Designing a nanobody against an HMA domain from Dipteronia sinensis

The surface covered by this nanobody consists of one face of a helix, the strand beside it and the loop that joins them. It belongs to an HMA domain-containing protein from Dipteronia sinensis, of which the sequence below may represent a single domain. All structures and effects described here come from a structural model, so they are plausible predictions that no experiment has checked.

Target sequence: MEQQMVIKVPMSGEKNRTKVLTIVAKTHGVTSVAIKGPDGDRVVVTGNRVDSAELTRSLRKKIGDATIVSMQSLNEST

Starting nanobody: QVQLQESGGGLVQAGGSLRLSCAASGRTSSIIIMGWFRQAPGTEREFVAAIIVSSGSPYYADSVKGRFTISIDKAKNTVYLQMNSLKPEDTAVYYCAALAQLSRDKFKLYWGQGTQVTVSS

A model of the two together, with the target as the first chain:
């Protein structure tokens, strides 16, 4: 089951952008990343069985305030 | 769309050196960051090093700073990891990774198949 989450995080400067991408990439299960929002401060992470709490904690420790804006499953049986 | 091929792994004595290579093919112009991760049995995959393709700016995990050097040959779309002063705790499968920009705001991670590095004492 693939899931998508949106995390608001400050990504000022190329160095912080690289740190964010590295943190996301090291998280088990991540398959893709998108940067969204008018200020480029939302990271959309897609993956399988991604630990969103651990990812957010890592972002807060290395970058700054990080807040989960949304989470959803991309696969859904009806 | 991006394929990664690692090479250079093997068995080496503690204190020794190895150089890993990762050649990218396919839509290589879309790659913005290349790097290395490693995973030992029973552990989580961990970041080792990354390099920004456009600037050549390198980034390292604290555990490898001063011992490992990442570099890139842009003409060959190949990233290298020079590993010096190797320790048994560096034993792992090393994975090359590439972050490719698919559009202005979309990125995808591509992974190689991994190369084994074994450091004996």
């Amino acid at each position: 089951m693939e899931q998508q989450m949106v995390i608001k995080v400050p990504m000022s400067g190329e160095k912080n952008r690289t740190k964010v991408l590295t943190i996301v990439a090291k998280t088990h299960g991540v398959t893709s990343v998108a940067i969204k929002g008018p200020d480029g401060d939302r990271v959309v992470v897609t993956g399988n069985r991604v630990d969103s709490a651990e990812l957010t904690r890592s972002l807060r420790k290395k970058i700054g305030d990080a807040t989960i804006v949304s989470m959803q499953s991309l696969n859904e049986s009806t | 769309q991006v394929q990664l091929q690692e090479s250079g792994g093997g068995l080496v004595q503690a204190g020794g050196s190895l150089r890993l290579s990762c050649a990218a093919s396919g839509r290589t112009s879309s790659i913005i960051i290349m790097g290395w991760f490693r995973q030992a049995p029973g552990t989580e995959r961990e970041f080792v090093a990354a390099i920004i393709v456009s600037s050549g700016s390198p980034y390292y995990a604290d555990s490898v700073k001063g011992r490992f050097t990442i570099s890139i040959d842009k003409a060959k779309n190949t990233v290298y990891l020079q590993m010096n002063s190797l320790k048994p705790e560096d034993t792992a499968v090393y994975y090359c990774a590439a972050l490719a920009q698919l559009s202005r705001d979309k990125f995808k991670l591509y992974w190689g198949q991994g190369t084994q590095v074994t450091v004996s004492s």

Residues are numbered sequentially along each chain, not by an antibody scheme. On the target, the helical face runs from R17 to K26, the loop includes H28 and V30, and the strand runs from T31 to I35. Every substitution is in the nanobody, whose binding loops are CDR1, CDR2 and CDR3. Each step is compared with the baseline, the best design so far. The first baseline is the starting nanobody, which the model cannot place on the target with confidence.

Step 1 makes L99R in CDR3, where the leucine has no reliable contacts to describe. The substitution is predicted to diminish binding, and it is dropped. The arginine variant also lacks a dependable placement. A long, charged side chain may be a poor replacement for a hydrophobic one here, but no contacts are available to show why.

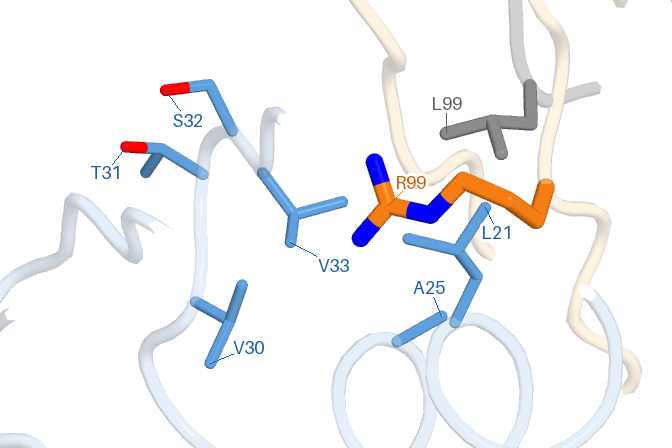
L99R near target L21, A25 and V30 to V33, with the old side chain in gray, the new one in orange and target residues in blue. In every panel, a dashed line is a polar contact in that particular model; the text follows the consensus of the predictions, so the two can differ.

Step 2 tries L109I, at another CDR3 leucine with no established partner. Predicted binding is essentially unchanged, so the baseline keeps its leucine. The position of the nanobody remains uncertain, and the comparison says little about which isomer would suit a settled interface.

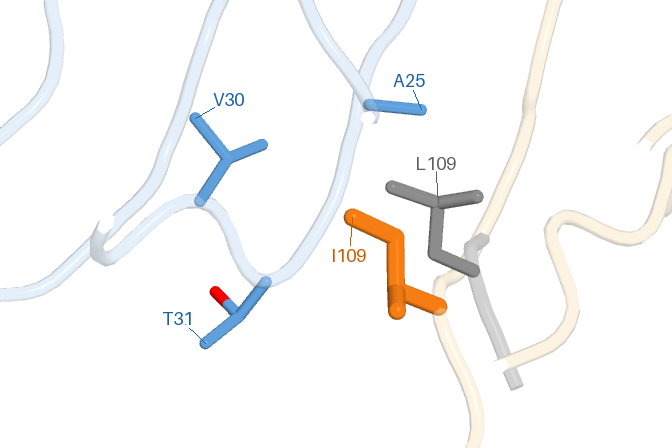
L109I with target A25, V30 and T31.

Step 3 returns to L99, still without defined contacts, and makes L99I. By the model, this variant is less likely to bind, and it is set aside. No interface emerges to explain the result. Since arginine and the equally hydrophobic isoleucine both fall short of leucine, side-chain shape may matter at this position as well as polarity.

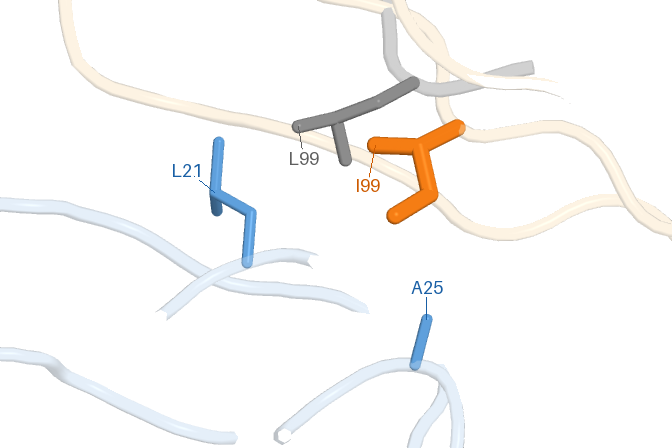
L99I beside target L21 and A25.

In step 4, K106V replaces a CDR3 lysine that likewise has no assignable contacts. The change is predicted to boost binding, and V106 enters the baseline. The nanobody now takes up a definite position, with the valine just grazing target V33 and A34. So light a touch hardly explains the gain. However, nearby binder residues 107 and 109 form backbone hydrogen bonds with the target strand, and valine, which branches at its beta carbon, favors extended backbones. It may help CDR3 adopt the shape needed to pair with that strand.

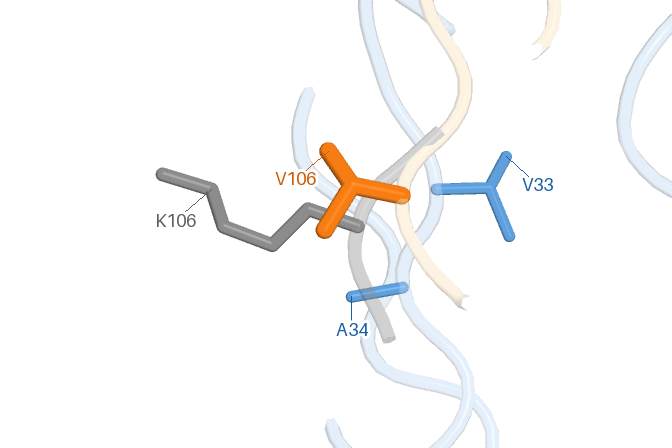
K106V next to target V33 and A34.

Step 5 combines F107Y and L109W in CDR3. F107 packs against target L21, V33 and I35 and bonds backbone to backbone with V33. L109 rests on target T31 and makes the same kind of hydrogen bond with it. The double variant is far less likely to bind, by the model, and is discarded. It no longer has a reliable placement. Both substitutions add bulk along the paired strand, but this step cannot separate their effects.

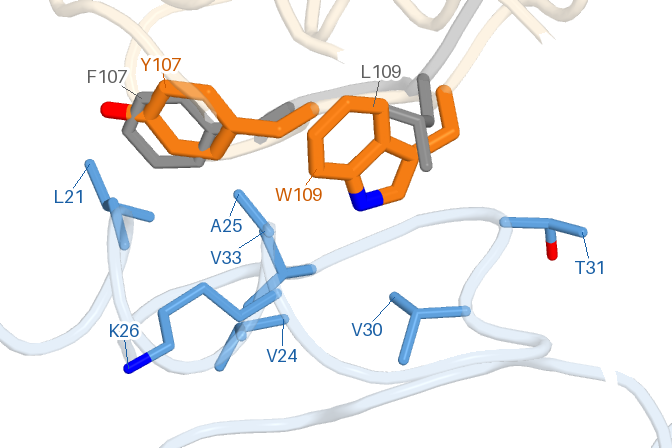
F107Y and L109W with target L21, A25, K26, T31 and V33 among the surrounding residues.

Step 6 makes L109W alone, again replacing the leucine that lies against target T31. Predicted binding falls sharply, and the baseline stands. The model again fails to settle on a complex, so the tryptophan by itself is enough to account for the loss in step 5. Its large, rigid ring probably cannot be accommodated while the backbone stays close enough to bond with T31.

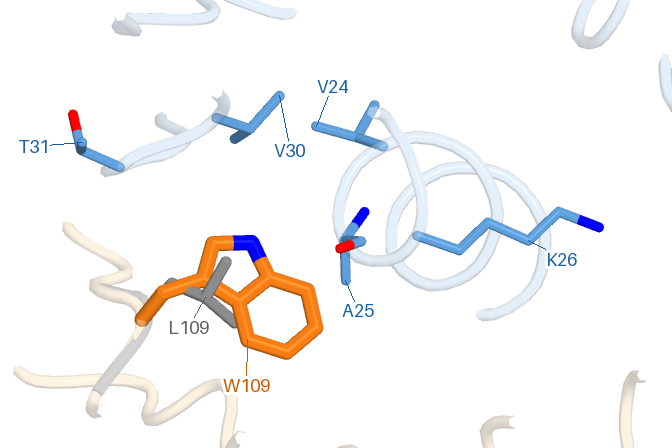
L109W laid onto the earlier design's pose, with target V24, A25, K26, V30 and T31.

Step 7 pairs F107L with K108T. F107 spans target L21, V33 and I35, whereas its CDR3 neighbor K108 only brushes target T31 and S32. Together the substitutions are predicted to diminish binding greatly, and neither is kept. No well-defined interface survives. Leucine may cover the hydrophobic patch between helix and strand less fully than an aromatic ring, although the threonine could also be responsible.

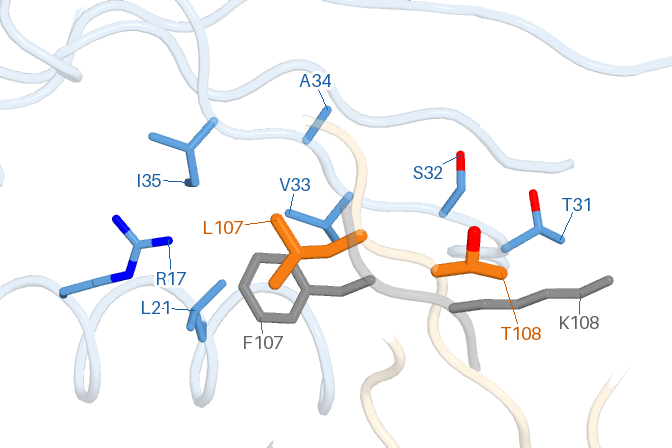
F107L and K108T with target R17, L21 and the strand from T31 to I35.

Step 8 brings together S57E in CDR2 and F107Y in CDR3. S57 has no lasting contact with the target, while F107 occupies the hydrophobic patch just described. The model rates this pair more likely to bind, and both substitutions are carried forward. Y107 preserves the packing on target L21, V33 and I35 and the backbone bond to V33, and adds a hydrogen bond to R17. Tyrosine plausibly suits a greasy patch with a polar rim, since it offers both a ring and a hydroxyl. E57 makes no steady contact, but it changes the nanobody's charge, so the gain cannot be assigned to the tyrosine alone.

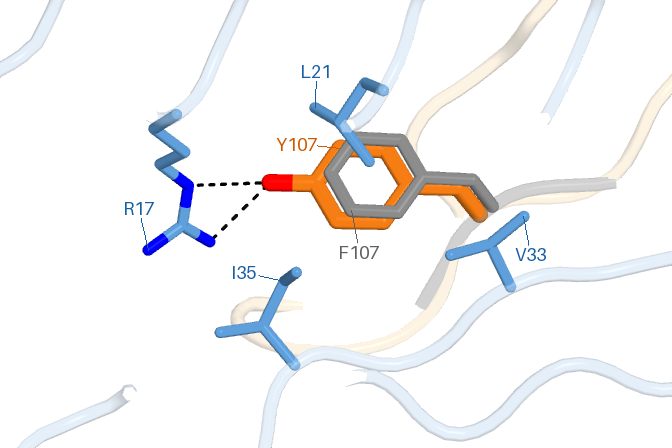
F107Y with target R17, L21, V33 and I35.

Step 9 makes L99Y and R104K, both in CDR3. In the baseline, L99 packs against target L21, and the backbone of R104 accepts a hydrogen bond from target R17. A large drop in binding is predicted, and the pair is rejected. The variant cannot be placed with confidence. Crowding by the tyrosine would agree with the earlier hints that position 99 is sensitive to shape, but the lysine may also disturb the loop.

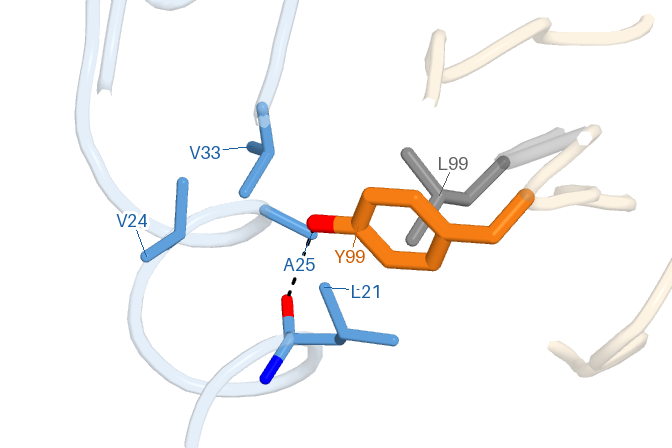
L99Y with target L21, V24, A25 and V33.

Step 10 turns to CDR1 with I32F, where the isoleucine only just reaches target L21. This variant is more likely to bind, according to the model, and becomes the baseline. F32 packs against both T18 and L21, which lie about one turn apart on the target helix. The larger ring appears to fill space that isoleucine leaves open. Elsewhere, binder D105 stops packing against target I35, yet the net effect is favorable.

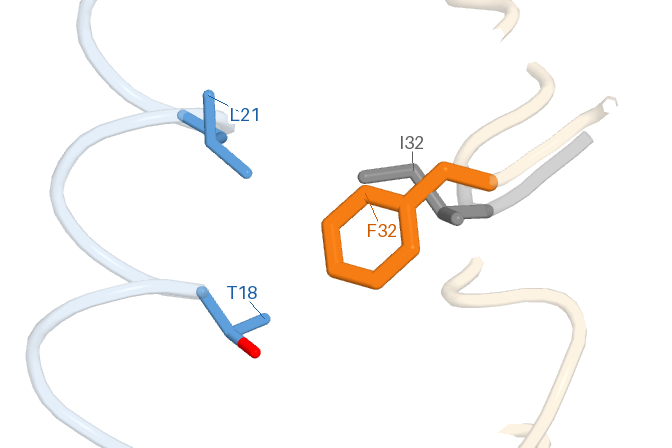
I32F beside target T18 and L21.

Step 11 introduces L99N and D105R in CDR3. L99 leans on target L21, and D105 pairs through its backbone with target I35. By the model, binding becomes much less likely, so the baseline is unchanged. The nanobody loses its defined position. Asparagine puts a polar amide where leucine meets a hydrophobic surface, and arginine reverses a charge in a region that includes target R17 and K36. Either could be costly.

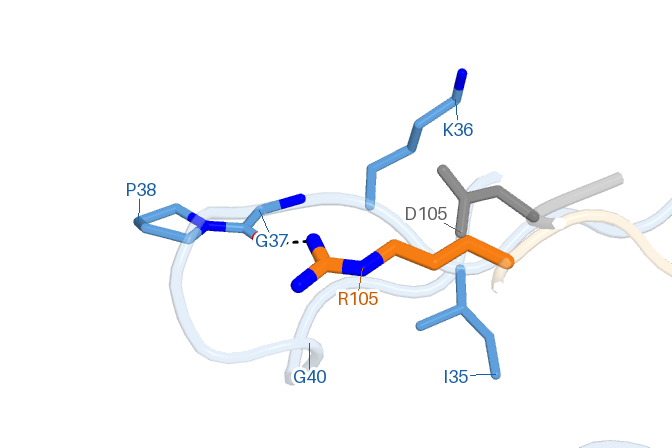
D105R with target I35, K36, G37, P38 and G40.

Step 12 tests I52S in CDR2, where the isoleucine packs against target T18. The substitution is predicted to diminish binding severely and is not retained. The model finds no convincing arrangement for the complex. Serine is small and polar, and probably removes nonpolar support for the contact with the helix.

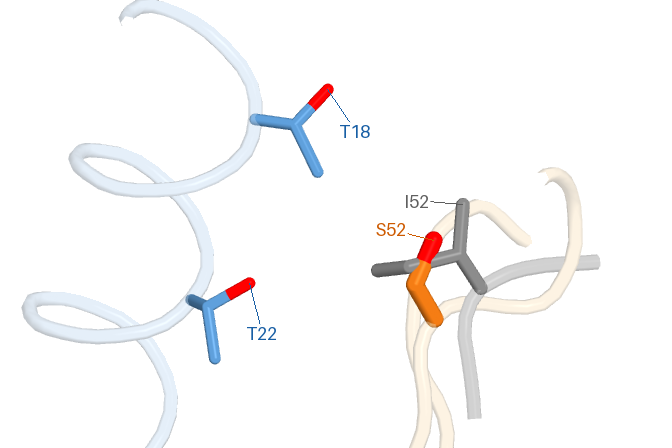
I52S near target T18 and T22.

Step 13 combines F32W in CDR1 with D105I in CDR3. F32 covers target T18 and L21, and D105 holds its backbone bond to I35. The result is a design far less likely to bind, by the model, and both substitutions are dropped. There is no trustworthy interface to inspect. Tryptophan may overfill the space that phenylalanine occupies, or isoleucine may distort CDR3, and the two possibilities remain unresolved.

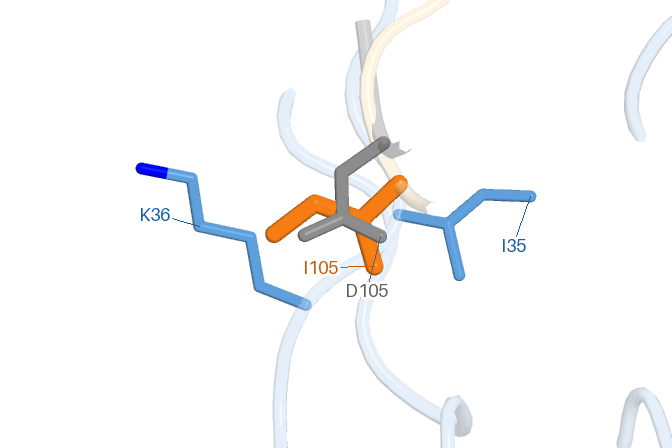
D105I beside target I35 and K36.

Step 14 makes I52H, again replacing the isoleucine that lies against target T18. Predicted binding declines steeply, and I52 stays. The histidine still packs on T18 and even adds a hydrogen bond to target T22, so the contacts do not explain the loss. Taken with the serine result, it suggests that this position prefers an aliphatic side chain to a polar one. An extra hydrogen bond does not guarantee a better design.

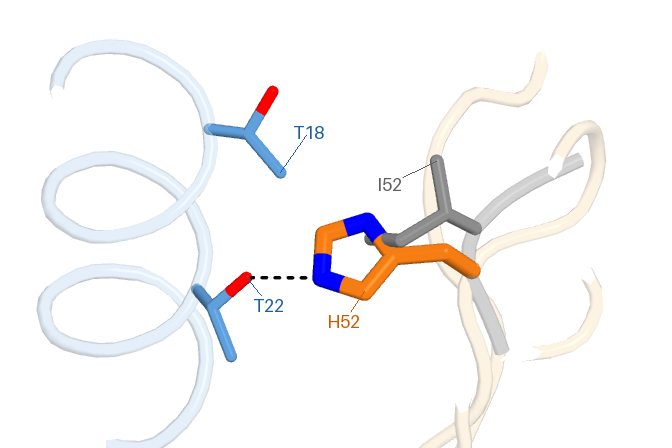
I52H with target T18 and T22.

Step 15 makes I33L in CDR1, where the isoleucine sits against target T22. The model predicts a boost in binding, and L33 joins the baseline. Leucine touches the same threonine, so no new partner accounts for the gain. Moving the branch one carbon farther from the backbone may give a closer fit to the helix or ease the conformation of the loop.

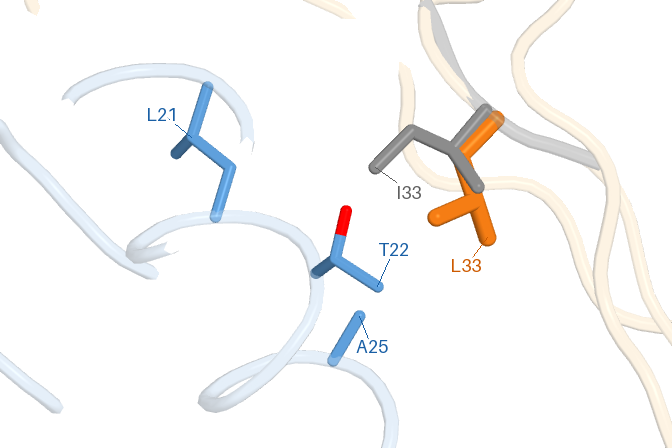
I33L with target L21, T22 and A25.

Step 16 pairs Q101E with D105L in CDR3. Q101 has no persistent target contact, and D105 bonds with target I35 through its backbone. The pair is predicted to boost binding, and both are kept. L105 retains the backbone bond and adds packing against target R17 and I35, while E101 makes no steady contact. Elsewhere, framework residue E44 gains a hydrogen bond to target H28, and binder L99 loses its packing on target L21. Leucine plausibly suits the nonpolar surface of I35 and the aliphatic stem of R17. The isoleucine of step 13 is also hydrophobic, but it branches differently and came with F32W. Because Q101E accompanies D105L, neither can take sole credit.

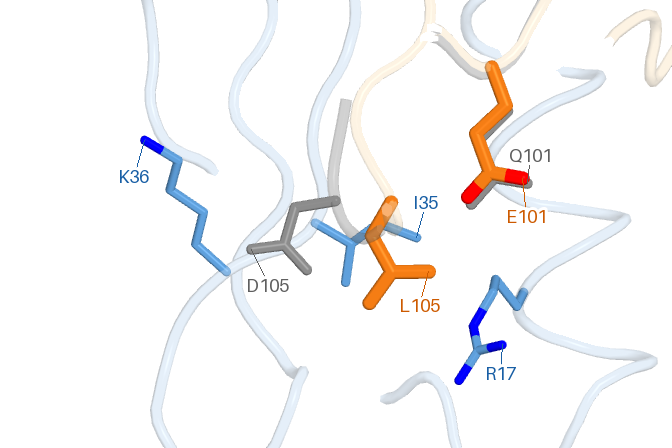
D105L and Q101E with target R17, I35 and K36.

This design is the best overall, carrying I32F, I33L, S57E, Q101E, D105L, K106V and F107Y. By the model, it is far more likely to bind than the starting nanobody, and its interface is predicted with confidence.

Final nanobody: QVQLQESGGGLVQAGGSLRLSCAASGRTSSIFLMGWFRQAPGTEREFVAAIIVSSGEPYYADSVKGRFTISIDKAKNTVYLQMNSLKPEDTAVYYCAALAELSRLVYKLYWGQGTQVTVSS

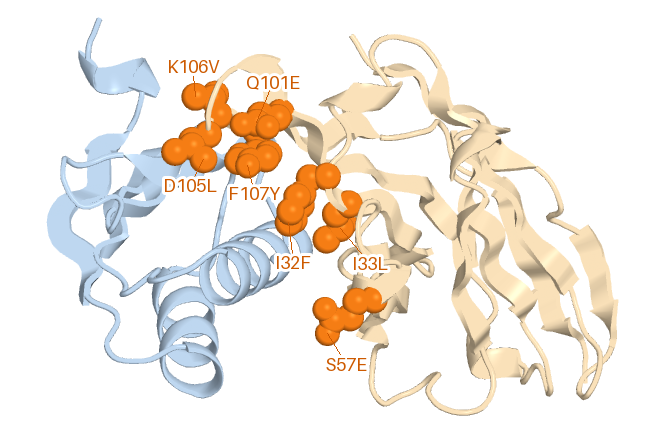
The whole final complex, with the target in pale blue, the nanobody in pale orange and the side chains that differ from the start as orange spheres.

The predictions favor a binder that pairs with the target strand and covers the adjacent helix with well-fitted hydrophobic side chains. Along the strand, binder L105, Y107 and L109 make backbone hydrogen bonds to target I35, V33 and T31, respectively, with valine at 106 probably supporting that conformation. Position 105 takes a leucine against target R17 and I35, and position 99 a leucine against V33. Position 107 appears to want an aromatic ring over target L21 and V33, although the tyrosine's bond to R17 is not evident in the final complex.

On the target helix, the model favors phenylalanine at binder position 32 against T18 and L21, leucine at 33 against T22, and isoleucine at 52 against T18. Binder Y59 also packs on T22, framework F37 and F47 lie against K26, and E44 meets H28, though none of these was varied. The predictions argue against tryptophan at 109, serine or histidine at 52, and arginine or isoleucine at 99. Tryptophan at 32, tyrosine or asparagine at 99, arginine or isoleucine at 105 and leucine at 107 are also suspect, but they appear only in paired substitutions, so their individual effects remain uncertain.